# Antibody replacements against a putative pre-16S rRNA nuclease

The target is a bacterial putative pre-16S rRNA nuclease.

Target sequence: MTRLMGLDVGDKTIGVAVSDELGWTAQGVETIKRQSKEKDFARLSELVSQYQIGAFVVGLPKNMNGTIGPRAEMCQAFGKLLEERTSLPVHMWDERLTTMAAERMLISADVSRQKRKTVIDKMAATLILQGYLDAKSR

Starting Fv, with heavy (HC) and light (LC) chains each numbered sequentially: VH: EVQLLESGGGLVQPGGSLRLSCAASGFTLSDHFMAWVRQAPGKGLEWVSLLIAGTDRTYYADSVKGRFTISRDNSKNTLFLQMNRLRVEDTAVYFCVRPILGEILAYGLWGRGTLVTVSS VL: DIQMTQSPSTLSASVGDRVTMTCRASQTVTKFLAWYQQKPGKAPKLLIYQASTLESGIPSRFSGSGSGTEFTLTISSLQPDDVATYYCQQYNSGVTFGLGTKVEIK

All structures and effects on binding described here come from computational prediction, not from measurement.

## Trial 1: HC p.Ile52Tyr and LC p.Asn92Gln

With these replacements, predicted binding is far weaker than for the reference, the best design so far, which here is the starting Fv. LC Asn92, in CDR-L3, hydrogen-bonds to target Arg3 and Glu21, while HC Ile52, in CDR-H2, only grazes the target. The variant has no reliable modelled complex. A longer amide may misalign those bonds, or tyrosine may crowd the interface. Neither replacement is kept.

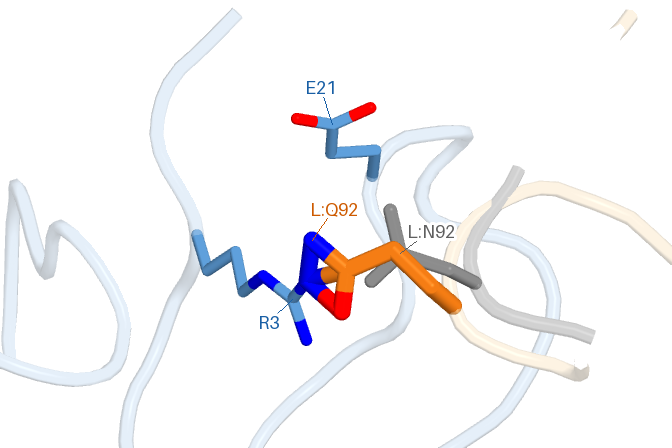
LC p.Asn92Gln near target Arg3 and Glu21, with the old side chain gray, the new one orange and target residues blue. These views use one predicted model apiece and draw its polar contacts as dashes; a bond that most other predictions lack is treated as absent in the text.

## Trial 2: HC p.Glu103Asn and HC p.Leu105Lys

This CDR-H3 pair leaves predicted binding about the same. HC Lys105 retains leucine's packing against target Thr25 and adds a salt bridge to target Asp20. Position 103 stays peripheral with either residue. Contacts lost elsewhere, including HC Leu101 against target Ala109, may offset the new bridge. The reference stands.

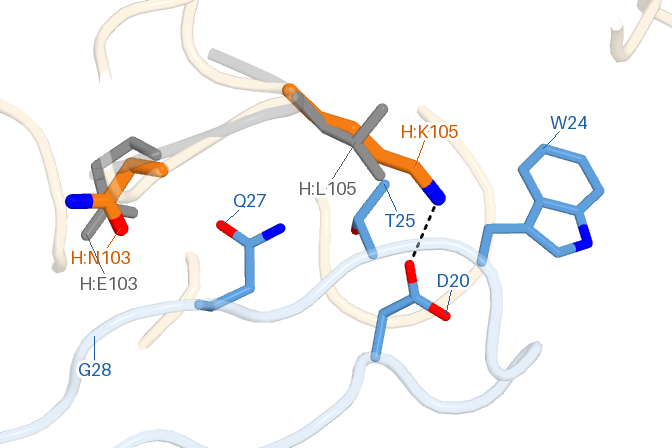
HC p.Leu105Lys and HC p.Glu103Asn with target Asp20, Thr25, Gln27 and Gly28.

## Trial 3: HC p.Ile104Tyr and LC p.Ser93Ile

By the model, this variant is about as likely to bind as the reference. HC Tyr104 keeps the backbone hydrogen bond to target Gln27 and the packing on Thr25 and Thr126, trading Ala26 for Gln130. LC Ile93 rests against target Glu21 and Leu22, which serine only brushes. Both sites seem to accept bulk without profiting from it, and the pair is dropped.

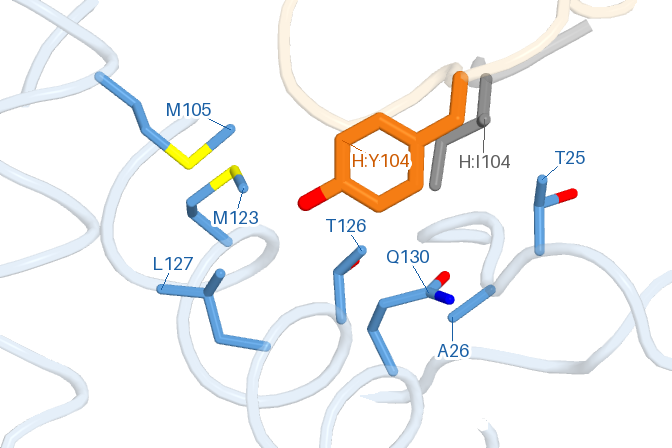
HC p.Ile104Tyr among target Thr25, Ala26, Thr126 and Gln130.

## Trial 4: HC p.Asp31Asn and LC p.Phe32Met

Predicted binding is essentially unchanged by these replacements. Neutralizing HC Asp31, in CDR-H1, removes its salt bridge to target Arg104. In CDR-L1, LC Phe32 lies against target Val18, Gln27 and Tyr51, whereas methionine holds only Gln27. The bridge appears dispensable, and a flexible hydrophobic chain may be an adequate substitute for the ring. Neither replacement is carried forward.

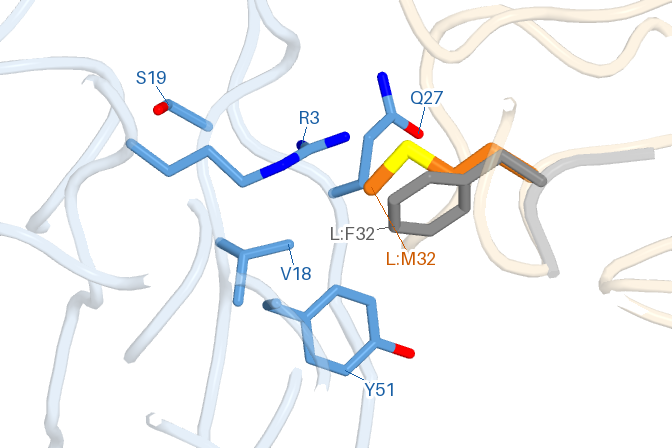
LC p.Phe32Met beside target Val18, Gln27 and Tyr51.

## Trial 5: HC p.Glu103Asp and LC p.Asn92Phe

Together these are predicted to diminish binding sharply, and the model finds no convincing placement for the Fv. HC Glu103 makes little contact in the reference, but phenylalanine at LC 92 cannot supply asparagine's side-chain hydrogen bonds at target Arg3 and Glu21. Alongside trial 1, this suggests a need for a short polar residue, although neither trial isolates it. Both replacements are discarded.

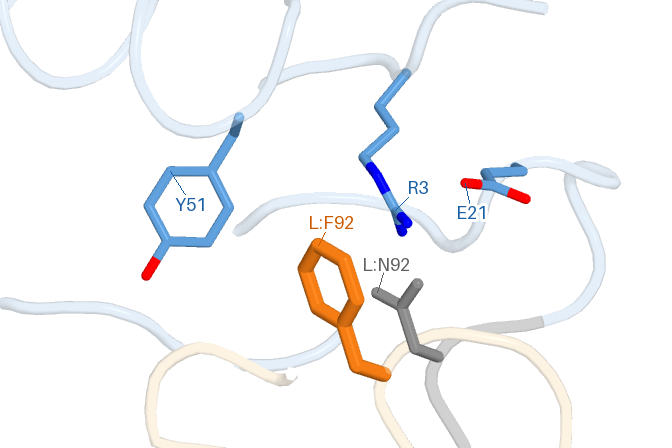
LC p.Asn92Phe near target Arg3, Glu21 and Tyr51.

## Trial 6: HC p.Phe27Leu and HC p.Leu101Ile

These replacements make little difference to predicted binding. Like leucine, HC Ile101 sits against target Met105, Leu106, Ala109 and Met123, a hydrophobic helical patch that apparently accepts either branching pattern. Leucine at HC 27, in CDR-H1, gives up only a glancing contact with target Ser108. The reference is unchanged.

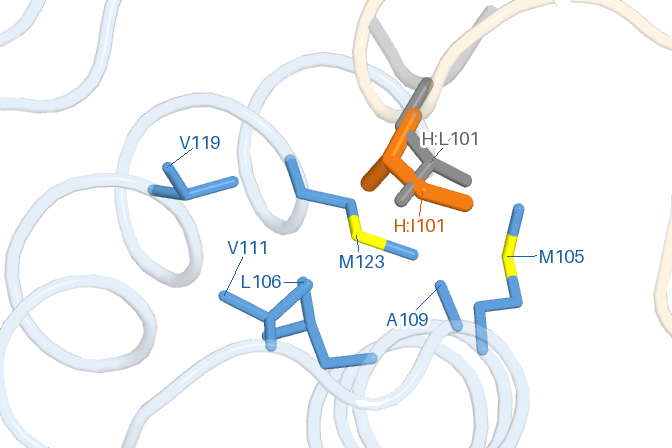
HC p.Leu101Ile against target Met105, Leu106, Ala109 and Met123.

## Trial 7: HC p.Phe33His and LC p.Ser56Tyr

This pair is predicted to boost binding. The contacts do not readily explain why. HC His33, in CDR-H1, loses phenylalanine's packing on target Gln130, and LC Tyr56, in CDR-L2, skims target Lys115 just as serine does. Elsewhere, HC Thr55 settles against target Asp134, hinting at a small repositioning. Both replacements enter the new reference, and neither can be credited alone.

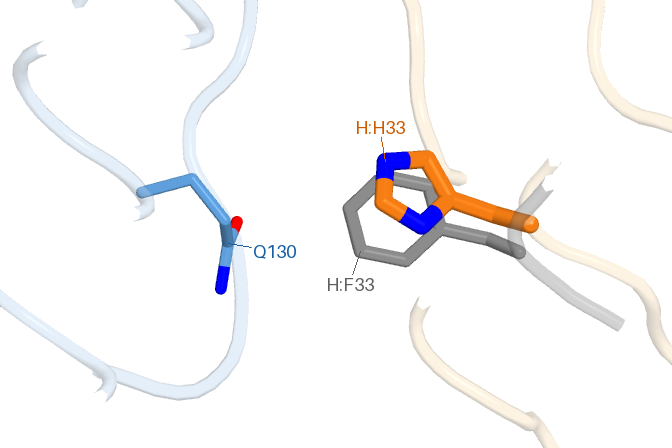
HC p.Phe33His near target Gln130.

## Trial 8: HC p.Gly102Pro and HC p.Glu103Gln

With this CDR-H3 pair, predicted binding is much stronger. HC Pro102 preserves glycine's backbone hydrogen bond to target Gly28 and adds packing against Gly28, Lys122 and Met123. HC Gln103 gives up the salt bridge to target Lys122 that glutamate makes in the current reference, and lies against Met123 and Thr126 instead.

Nearby, HC Leu50 and Arg57 gain contacts with target Trp24. Proline may stiffen the loop while filling space between the target's strand and helix, and neutral glutamine may suit the methionine surface better than a carboxylate. The variant becomes the reference.

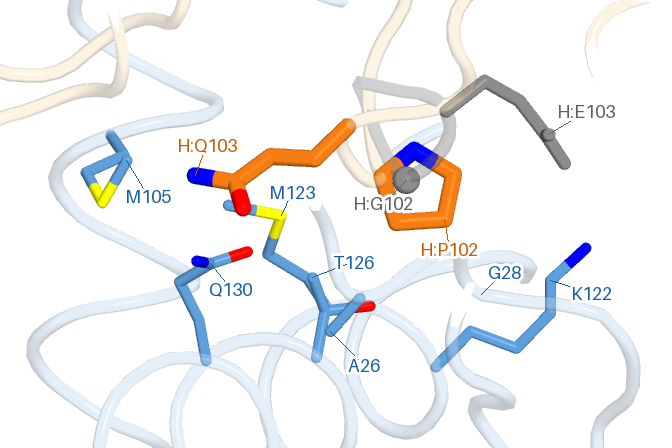
HC p.Gly102Pro and HC p.Glu103Gln with target Gly28, Lys122, Met123 and Thr126.

## Trial 9: HC p.Tyr59Met and HC p.Ile104Thr

The model rates this variant less likely to bind. HC Met59, in CDR-H2, still meets target Trp24, but perhaps covers its flat ring less well than tyrosine does. HC Thr104 makes a backbone hydrogen bond to target Gln27, which isoleucine only grazes in this reference. HC Pro102 also shifts from target Lys122 to Met105. The pair is not kept.

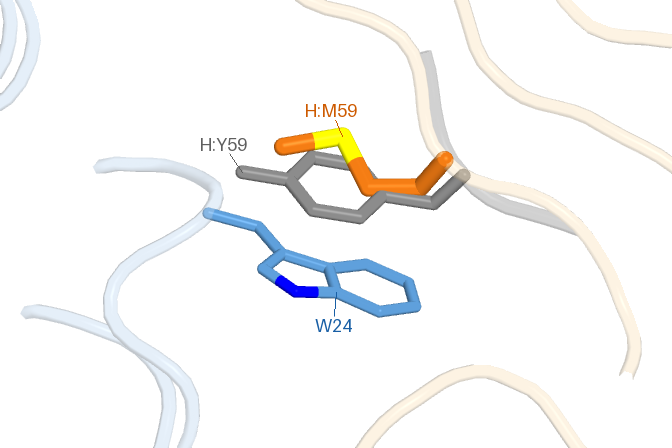
HC p.Tyr59Met against target Trp24.

## Trial 10: HC p.Arg57His and HC p.Gln103Asp

These replacements are predicted to diminish binding. HC Arg57, in CDR-H2, forms a salt bridge with target Asp134 and hydrogen-bonds to Ser137 and the Trp24 backbone. Shorter, mostly neutral histidine keeps the Ser137 bond but only packs against Asp134. HC Asp103 gains a salt bridge to target Lys122 and a backbone bond to Gly28 while leaving Met123. Those gains evidently do not compensate, and the reference stands.

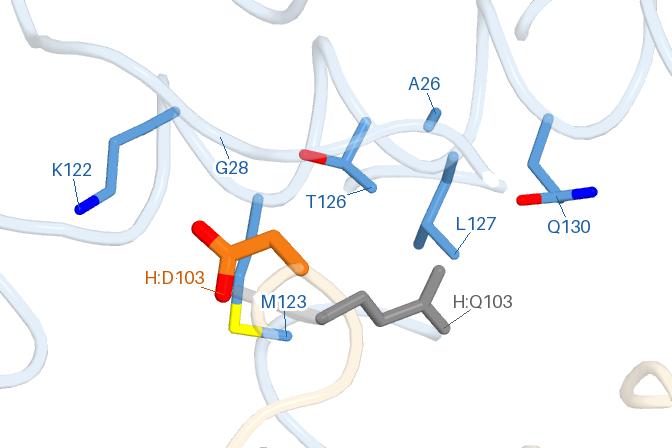
HC p.Gln103Asp with target Gly28, Lys122, Met123 and Thr126.

## Trial 11: HC p.Ile104Thr and LC p.Tyr91His

Predicted binding holds roughly level with this pair. HC Thr104 hydrogen-bonds to target Thr25 and the Ala26 backbone, while LC His91, in CDR-L3, loosens tyrosine's packing on target Gln27. The effects may cancel, or both may be small. Threonine's tolerance here points toward HC Met59 as the likelier liability in trial 9. Neither replacement is adopted.

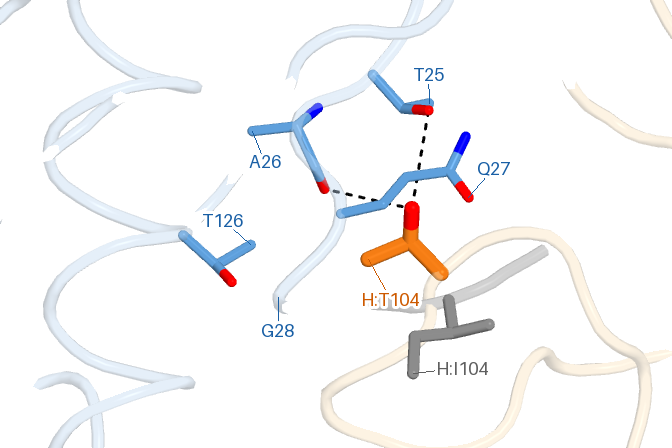
HC p.Ile104Thr near target Thr25, Ala26 and Gln27.

## Trial 12: HC p.Tyr59Arg and LC p.Phe32Asn

This variant is far less likely to bind, by the model, and has no dependable docked structure. Two aromatic contacts are replaced at once: HC Tyr59 on target Trp24, and LC Phe32, now on target Val18, Val29 and Tyr51. Unlike the methionine of trial 4, asparagine offers little nonpolar surface to the valines, though arginine could also be responsible. Both are set aside.

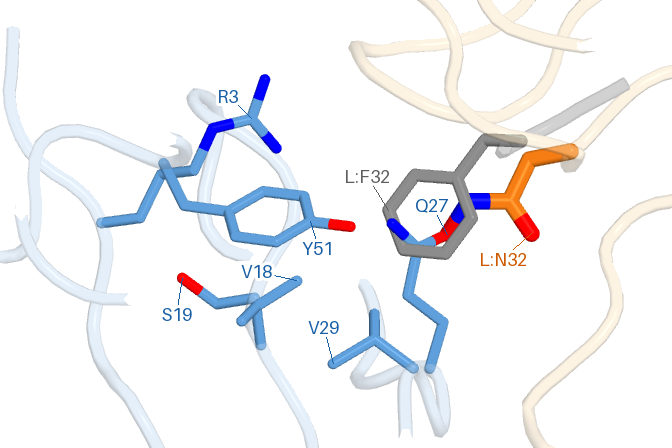
LC p.Phe32Asn near target Val18, Val29 and Tyr51.

## Trial 13: HC p.Arg57His and LC p.Phe32Glu

Predicted binding is far weaker with these replacements, and the complex cannot be modelled with confidence. Histidine again removes the arginine that pairs with target Asp134, while glutamate puts a charge where LC Phe32 meets hydrophobic residues. HC His57 still allows a modelled complex in trial 10, so the glutamate probably adds to the damage. The reference remains.

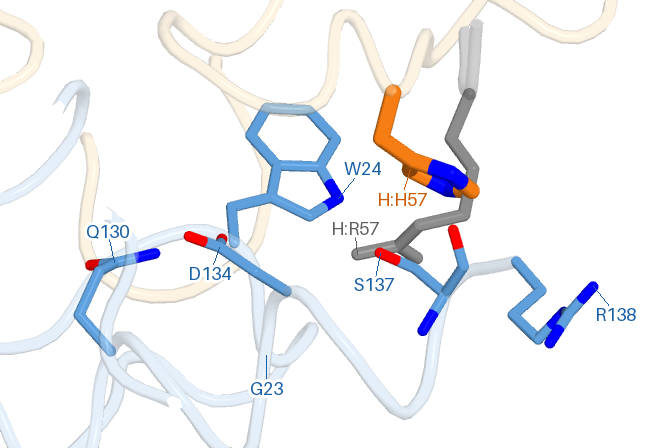
HC p.Arg57His near target Trp24, Asp134 and Ser137.

## Trial 14: HC p.Tyr59Trp and LC p.Gly94Asp

The pair is predicted to diminish binding greatly, leaving no trustworthy arrangement to inspect. LC Gly94, in CDR-L3, lies at the edge of target Leu22 and Trp24, where aspartate would add bulk and charge to a loop already carrying Asp20 and Glu21. Tryptophan at HC 59 may also be too large to lie on target Trp24 as tyrosine does. Neither is retained.

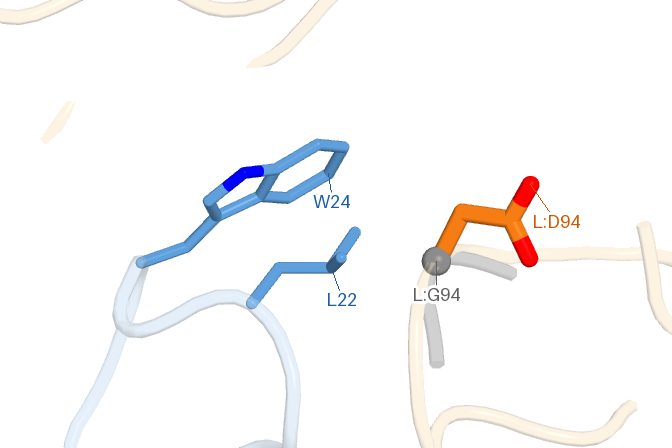
LC p.Gly94Asp beside target Leu22 and Trp24.

## Trial 15: HC p.Pro102Leu and LC p.Tyr91Phe

With these replacements the Fv is less likely to bind, according to the model. HC Leu102 keeps the backbone bond to target Gly28 and packs on Val119, Lys122 and Met123, but HC Leu50 and Arg57 lose their contacts with target Trp24. LC Phe91 meets target Gln27 as tyrosine does. Since local packing largely survives, proline's restraint on the loop may be what is missing. The reference is kept.

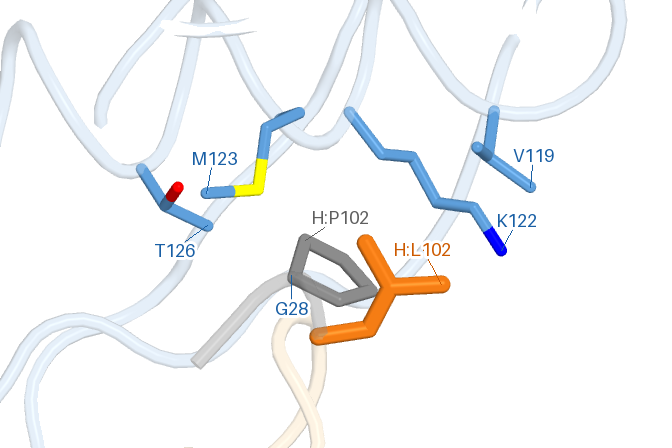
HC p.Pro102Leu with target Gly28, Val119, Lys122 and Met123.

## Trial 16: HC p.Leu101Lys and LC p.Tyr49Thr

Here predicted binding is much weaker. HC Leu101 rests on target Leu106 and Met123, whereas lysine makes no lasting contact. In the LC framework, Thr49 loses only tyrosine's light touch on target Lys115. Given isoleucine's tolerance in trial 6, the likeliest cause is a charge facing the hydrophobic patch. The pair is discarded.

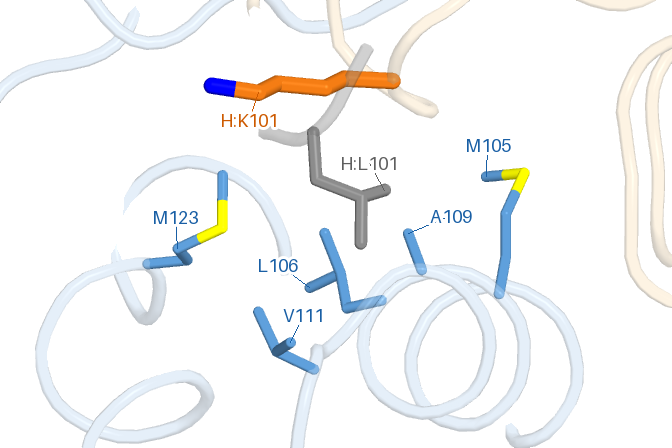
HC p.Leu101Lys near target Met105, Leu106 and Met123.

## Trial 17: HC p.Pro102Gly and LC p.Thr30Ser

These replacements are predicted to diminish binding. Glycine at HC 102 keeps the backbone bond to target Gly28 but loses proline's packing, and HC His33 and Leu50 lose contacts too. LC Ser30, in CDR-L1, trades packing on target Tyr51 for a hydrogen bond to Arg3. With trial 15, this supports a role for proline, though neither tests it alone. The reference stands.

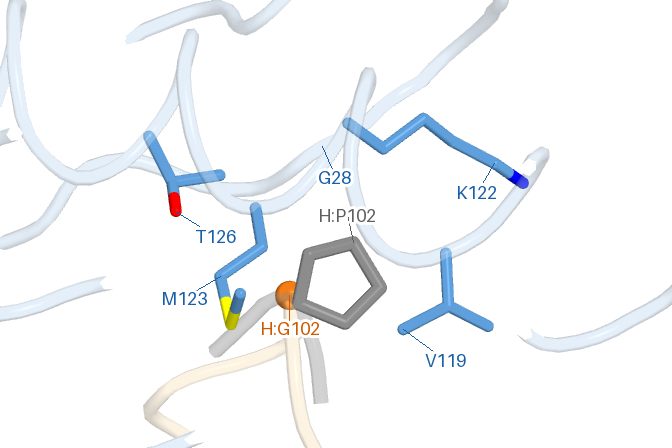
HC p.Pro102Gly with target Gly28, Lys122 and Met123.

## The resulting design

The best design is that of trial 8, carrying HC p.Phe33His, HC p.Gly102Pro, HC p.Glu103Gln and LC p.Ser56Tyr. Its interface is modelled confidently, and its predicted binding is much stronger than that of the starting Fv.

Final sequence: VH: EVQLLESGGGLVQPGGSLRLSCAASGFTLSDHHMAWVRQAPGKGLEWVSLLIAGTDRTYYADSVKGRFTISRDNSKNTLFLQMNRLRVEDTAVYFCVRPILPQILAYGLWGRGTLVTVSS VL: DIQMTQSPSTLSASVGDRVTMTCRASQTVTKFLAWYQQKPGKAPKLLIYQASTLEYGIPSRFSGSGSGTEFTLTISSLQPDDVATYYCQQYNSGVTFGLGTKVEIK

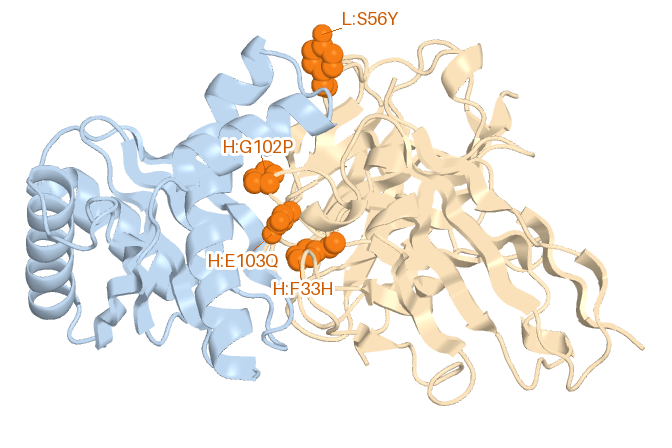
The whole final complex, with the target pale blue, the binder pale orange and side chains that differ from the start as orange spheres.

## What the target wants

Because replacements come in pairs, preferences at single positions are inferences. In CDR-H3, the predictions favor a branched hydrophobic residue at HC 101 against target Leu106 and Met123, followed by Pro102 and Gln103, which bridge target Gly28 and the helix bearing Met123 and Thr126. HC 104 is more permissive.

Around this core, they favor HC Tyr59 on target Trp24, long, positive HC Arg57 at target Asp134, a hydrophobic LC 32 facing target Val18, Val29 and Tyr51, and short, polar LC Asn92 at target Arg3 and Glu21. HC His33 and LC Tyr56 help as a pair, for unclear reasons.

The predictions disfavor charge at HC 101, polar or acidic residues at LC 32, larger residues at LC 92, aspartate at LC 94, and the tested alternatives to HC Arg57, Tyr59 and Pro102. An added salt bridge is not enough to boost predicted binding, and the largest gain accompanies trading one for closer packing.